Interviewer: What chemical problem does this site on the bacterial epoxide hydrolase EphF pose?

Designer: It is a largely hydrophobic stretch of helix with an adjoining loop, so a binder must cover greasy side chains without stranding polar groups away from water. All structures and binding effects here are computed, not measured.

Interviewer: The target sequence is: MIALPALEGVEHRHVDVAEGVRIHVADAGPADGPAVMLVHGFPQNWWEWRDLIGPLAADGNRVLCPDLRGAGWSSAPRSRYTKTEMADDLAAVLDGLGVAKVKLVAHDWGGPVAFIMMLRHPEKVTGFSA

The starting minibinder, 63 residues long, is: QVGYSKSELVRLFRRAAKYLLSPENAEKVKRRVEELARKYPDDEEGNEELFMKMRKVFLEYMQ

Imagine changing only the binder's Ala16 to Met. How would affinity compare?

Designer: Predicted affinity is much higher, and this becomes the current lead. Ala16, in helix 1, touches only the target's Phe115. Methionine keeps that contact and reaches Gly111 and Pro112, probably filling space that a methyl group leaves empty.

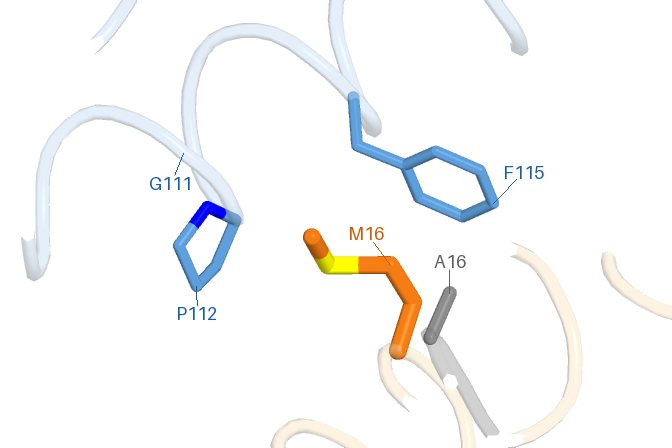
Ala16 to Met beside target Gly111, Pro112 and Phe115, with the old side chain gray, the new orange and target residues blue. Throughout, dashed lines are the polar contacts of just the one model drawn; a bond that most other predictions lack is treated as absent in the text.

Interviewer: Would Leu20 to Phe with Arg55 to Phe bind less well than the current lead?

Designer: Yes, far less well in the prediction, with no reliable binding position. In the lead, Leu20 in helix 1 meets the target's Lys83, Pro112, Phe115 and Ile116. Arg55 in helix 3 lies against target Leu119 and Pro122 and hydrogen-bonds to the Leu119 backbone. Phenylalanine cannot make that bond, but either change could be responsible.

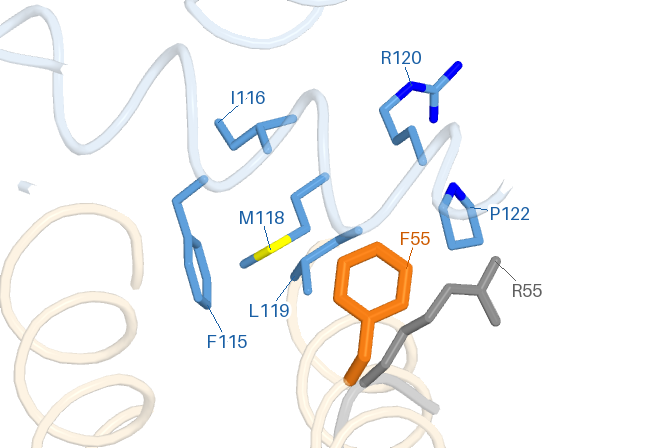
Arg55 to Phe, laid onto the earlier pose, near target Met118, Leu119, Arg120 and Pro122.

Interviewer: Is Phe58 to Tyr expected to enhance or reduce affinity?

Designer: It is expected to reduce it. Either ring in helix 3 contacts the target's Phe115 and Leu119, but with tyrosine, the binder's Phe51 and Leu59 lose Leu119 and its Met52 loses Pro122. Accommodating the hydroxyl may shift the helix.

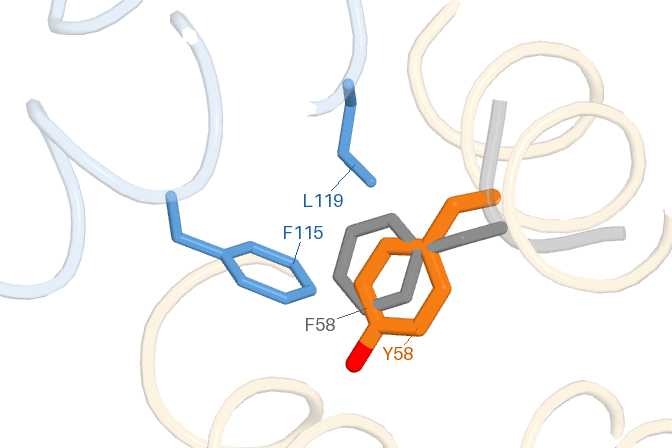
Phe58 to Tyr beside target Phe115 and Leu119.

Interviewer: Could Phe13 to Ala with Leu59 to Phe cost the binder some grip?

Designer: Yes, the predicted grip loosens sharply, and no dependable pose emerges. In the lead, Phe13 in helix 1 covers the target's Phe115 and Leu119, while Leu59 in helix 3 also meets Leu119. One change may leave a hole and the other cause crowding, but this design cannot separate them.

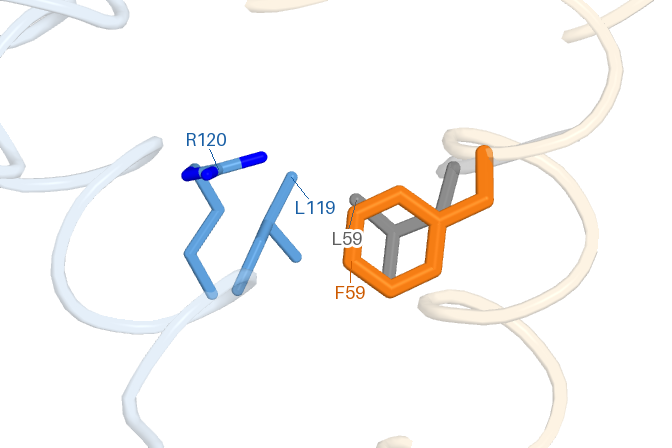
Leu59 to Phe near target Leu119 and Arg120.

Interviewer: How does a version with just Leu20 to Ile compare?

Designer: Its computed affinity is higher, so it becomes the current lead, keeping Met16. Isoleucine retains the target's Pro112, Phe115 and Ile116 and gives up Lys83. Branching nearer the backbone may suit this hydrophobic patch, though the contacts alone don't explain the gain.

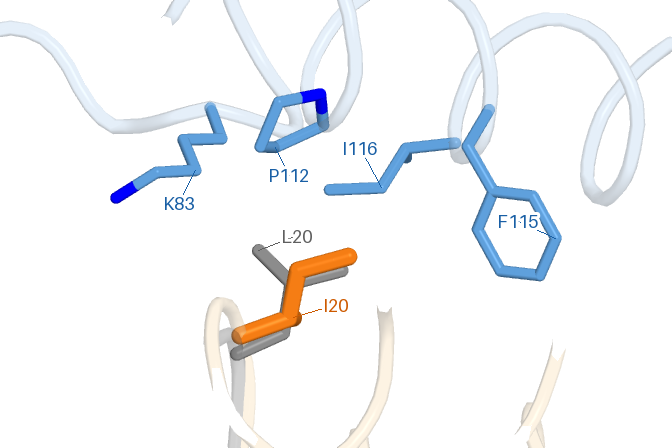
Leu20 to Ile among target Lys83, Pro112, Phe115 and Ile116.

Interviewer: Would Tyr4 to Trp bind less well?

Designer: No, it is predicted to bind about as well, so the lead stays. Tyr4, in the binder's N-terminal loop, rests against the target's Phe128 and hydrogen-bonds to its backbone. Tryptophan keeps the contact without the bond, suggesting that the bond is dispensable or that the larger ring compensates.

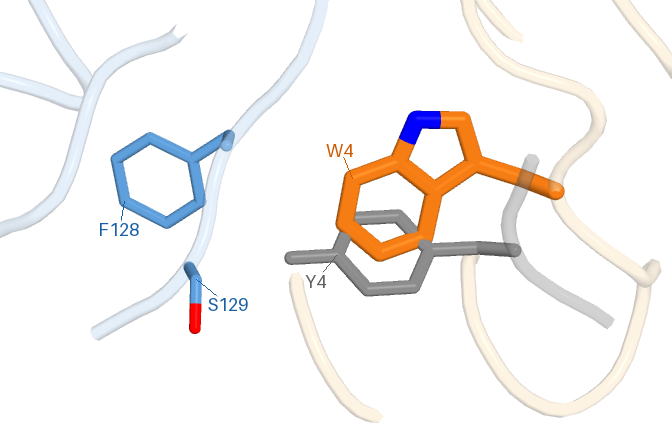
Tyr4 to Trp beside target Phe128 and Ser129.

Interviewer: Should Glu27 to Ala enhance affinity or reduce it?

Designer: Neither is expected. This position in helix 2 has no consistent contact with the target as either residue, so removing its charge leaves little to change at the interface.

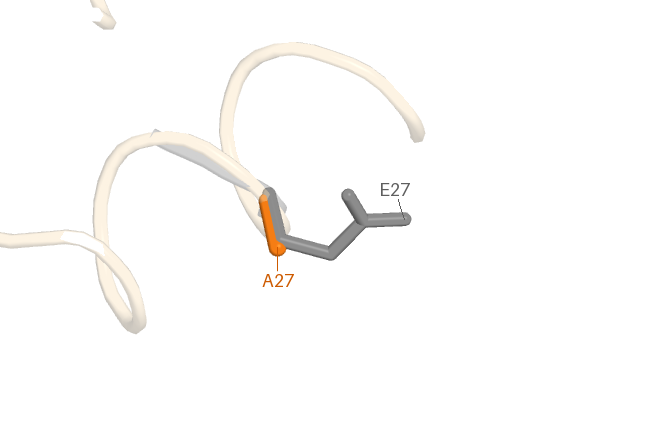
Glu27 to Ala, with no target residue close enough to draw.

Interviewer: Could Leu59 to Tyr weaken the hold?

Designer: Yes, the modelled hold is far weaker. Leucine sits against the target's Leu119, whereas the tyrosine design has no trustworthy placement. An aromatic ring may be too bulky here, which would also fit the earlier design containing Phe59.

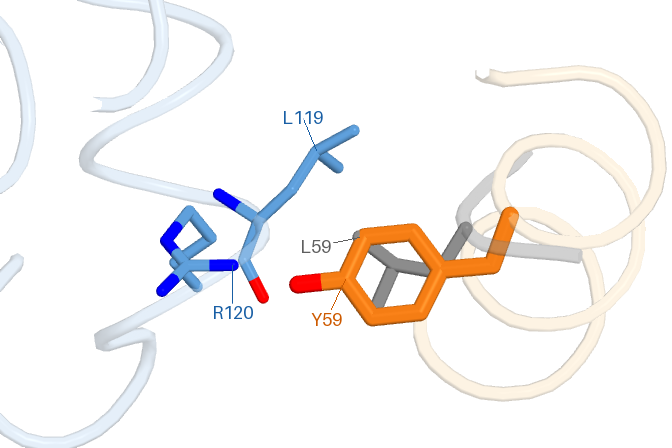
Leu59 to Tyr near target Leu119 and Arg120.

Interviewer: Suppose the only difference is Phe51 to Ile. What happens to affinity?

Designer: It is predicted to be much lower. From helix 3, Phe51 spans the target's Met118 and Leu119. Isoleucine makes no lasting target contact, and the binder's Met52 loses Pro122 as well. Isoleucine is hydrophobic too, but apparently lacks the ring's reach.

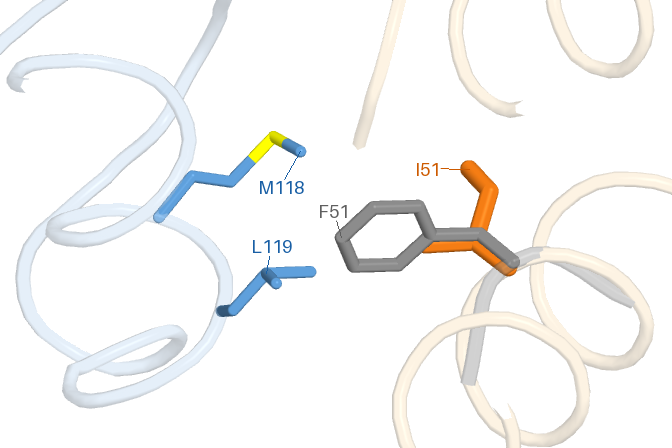
Phe51 to Ile beside target Met118 and Leu119.

Interviewer: Would Phe13 to Leu bind less well than the current lead?

Designer: Yes, much less well by prediction. Leucine still meets the target's Phe115 but loses Leu119. The broad ring seems necessary to bridge them, and losing it could also have contributed to the result with Ala13.

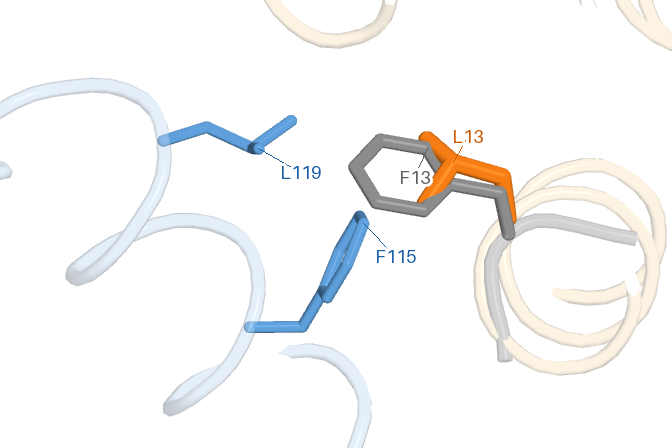
Phe13 to Leu beside target Phe115 and Leu119.

Interviewer: Is Leu12 to Tyr expected to be enhancing or reducing?

Designer: It is expected to be strongly reducing. Leu12, in helix 1, touches both Phe115 on the target's helix and Phe128 on its loop. Tyrosine holds neither, and the binder's Ile20 loses Phe115 while its Leu59 loses Leu119. The larger, more polar side chain probably disturbs how the whole binder sits.

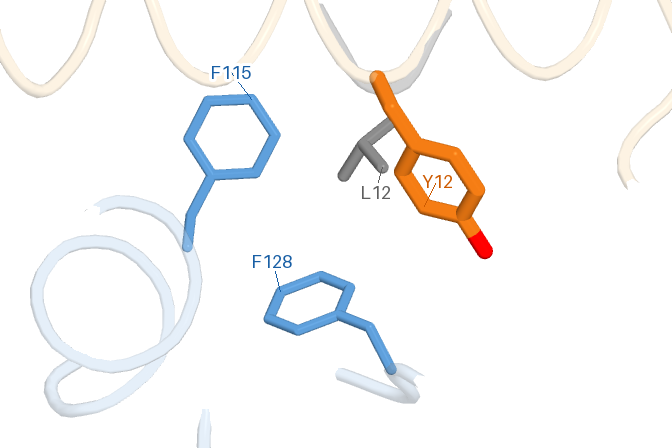
Leu12 to Tyr beside target Phe115 and Phe128.

Interviewer: Could Val2 to Leu with Tyr4 to Phe loosen the grip?

Designer: No, the predicted grip tightens, and both join Met16 and Ile20 in the current lead. Val2 only grazes the target's Met118 and Thr126, whereas leucine settles against Met118, Val125, Thr126 and Gly127. Phe4 gives up the backbone hydrogen bond, keeps target Phe128 and adds Met118. Broader hydrophobic cover from this loop plausibly helps, but neither change can be credited alone.

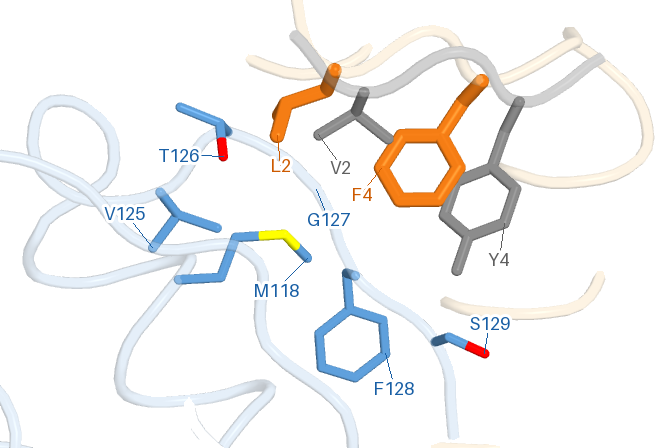
Val2 to Leu and Tyr4 to Phe along target Met118 and Val125 through Ser129.

Interviewer: Picture that lead with Tyr19 to Met. How does it compare?

Designer: Computed affinity is roughly unchanged, so Tyr19 stays. From helix 1, tyrosine just brushes the target's Pro112, while methionine lies against Pro112 and Trp109. The contacts don't explain why this brings no gain.

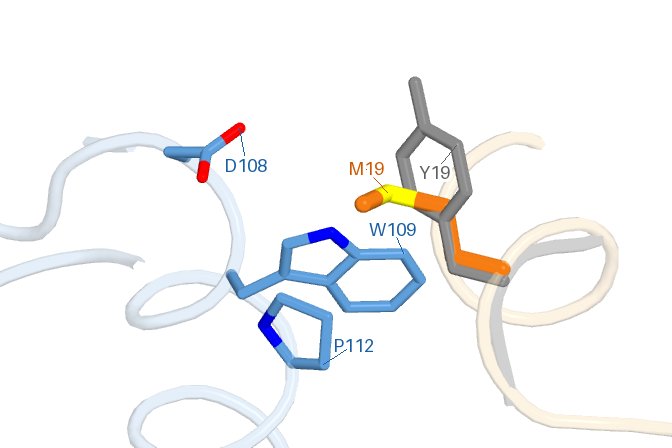
Tyr19 to Met near target Asp108, Trp109 and Pro112.

Interviewer: Would Gln1 to Ser make it bind less well?

Designer: No, about as well in the model. Both polar residues merely skim the target's Thr126, and the tip of the chain probably contributes little either way.

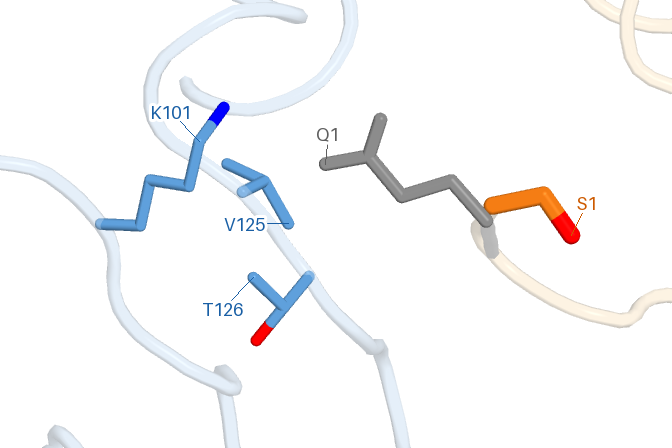
Gln1 to Ser near target Lys101, Val125 and Thr126.

Interviewer: Which way is Phe4 to Val expected to move affinity?

Designer: Predicted affinity goes down. Valine loses the ring's contacts with the target's Met118 and Phe128, and the binder's Leu2 also lets go of Val125 and Thr126. A short side chain here seems to leave the neighboring loop less well anchored.

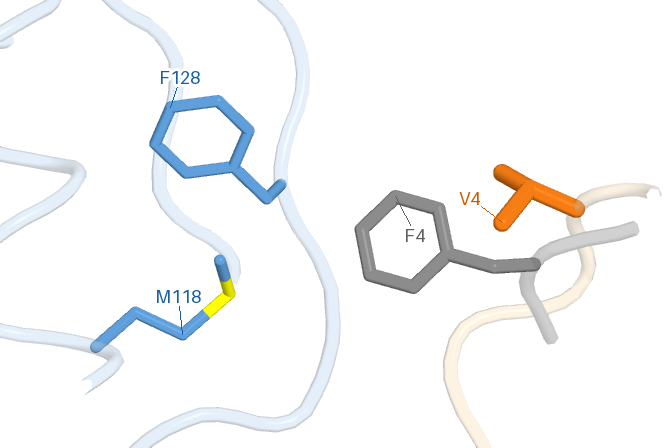
Phe4 to Val beside target Met118 and Phe128.

Interviewer: Could Phe4 to Met cost some grip?

Designer: No, the predicted grip stays about as before, and the lead keeps Phe4. Methionine loses the target's Met118 and only brushes Phe128, so the contacts don't account for this tolerance. Taken with tyrosine, tryptophan and valine, it suggests that length matters more here than an aromatic ring.

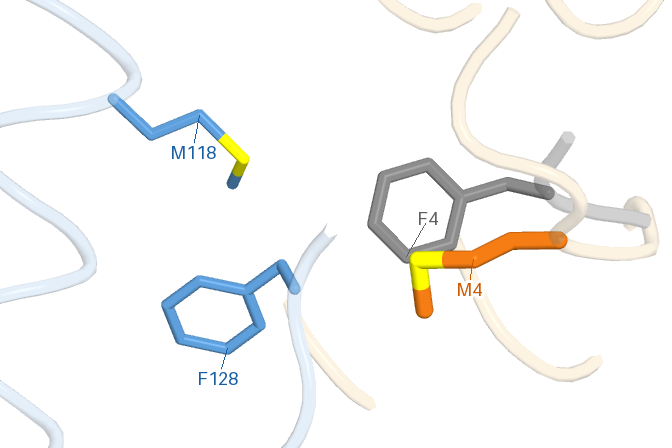
Phe4 to Met beside target Met118 and Phe128.

Interviewer: Imagine Met16 to Ala together with Ile20 to Phe. How would affinity compare?

Designer: It is predicted to be far lower, and the binder adopts a different pose. Both positions leave the target's Pro112 and Phe115: Ala16 only grazes Leu119, and Phe20 lands on Met118, Pro122 and Val125. Undoing the earlier gain at position 16 probably hurts, but the ring's share cannot be isolated.

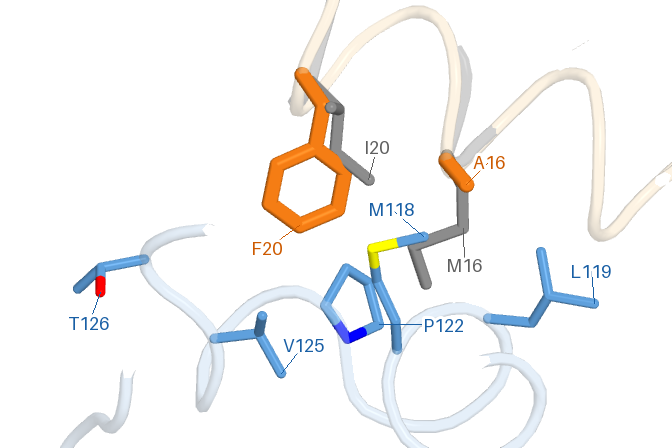
Met16 to Ala and Ile20 to Phe, with the old binder laid onto the new pose, near target Met118, Leu119, Pro122 and Val125.

Interviewer: Would Arg14 to Thr bind less well?

Designer: No, predicted binding is about the same. Although it neighbors Phe13 in helix 1, position 14 makes no persistent target contact with either side chain. Adjacent helical residues point in different directions, which likely explains their different sensitivity.

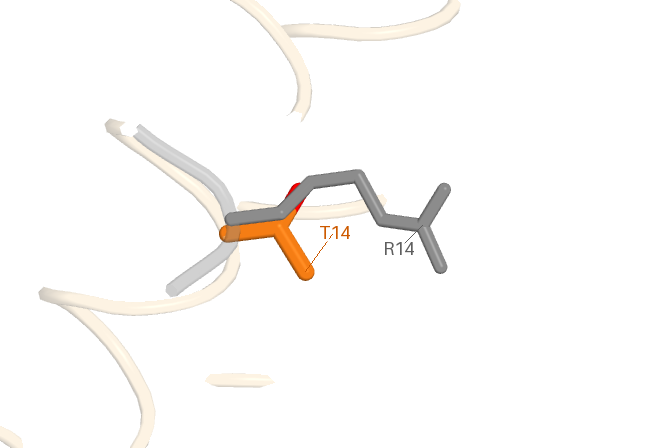
Arg14 to Thr, with no target residue near enough to show.

Interviewer: Is Lys30 to Ile expected to enhance or reduce affinity?

Designer: Neither, by prediction. Lysine and isoleucine both lack regular target contact from this spot in helix 2, so the added hydrophobic surface appears to have nothing on the target to cover.

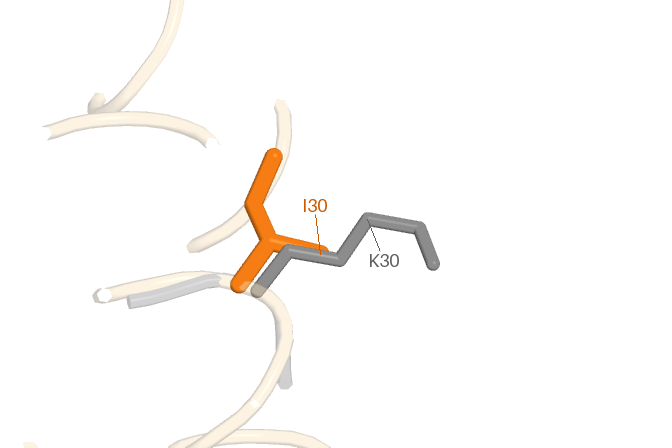
Lys30 to Ile, with no target residue within drawing range.

Interviewer: Which design comes out best overall?

Designer: The one carrying Val2 to Leu, Tyr4 to Phe, Ala16 to Met and Leu20 to Ile. It is predicted to bind far better than the starting binder, with a confidently modelled interface.

Its sequence is: QLGFSKSELVRLFRRMAKYILSPENAEKVKRRVEELARKYPDDEEGNEELFMKMRKVFLEYMQ

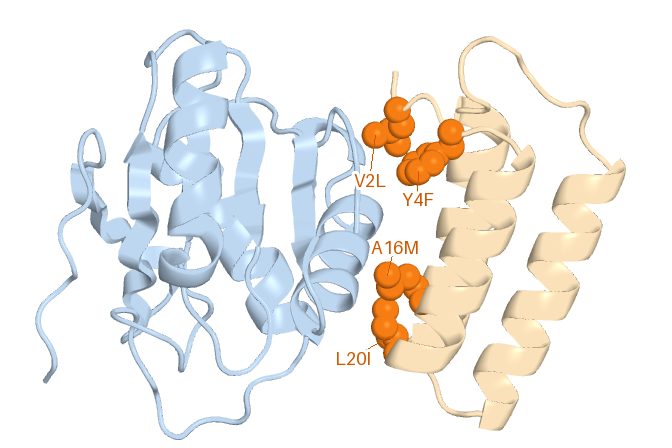
The final complex, with the target pale blue, the binder pale orange and the changed side chains as orange spheres.

Interviewer: So what does this target want from a binder?

Designer: The predictions favor closely fitted hydrophobic cover around the target's Phe115, Met118 and Leu119. On binder helix 1, that means leucine at 12, a phenylalanine at 13 bridging Phe115 and Leu119, a long methionine at 16 reaching Gly111 and Pro112, and isoleucine at 20. On helix 3, they favor phenylalanines at 51 and 58 and leucine at 59. Arg55 supplies a backbone hydrogen bond and Met62 meets target Ile116, though neither is changed alone. In the binder's loop, they favor Leu2 paired with a sizeable hydrophobic residue at 4, covering the target's Met118 and Val125 through Phe128.

They disfavor tyrosine at 12, 58 or 59, smaller aliphatic residues in place of the rings at 13 and 51, valine at 4 and alanine at 16. Phenylalanine at 20 is suspect, but appears only alongside other changes. The changes at 1, 14, 19, 27 and 30 make little predicted difference, so effort is best spent on the size and shape of the side chains facing the hydrophobic patch.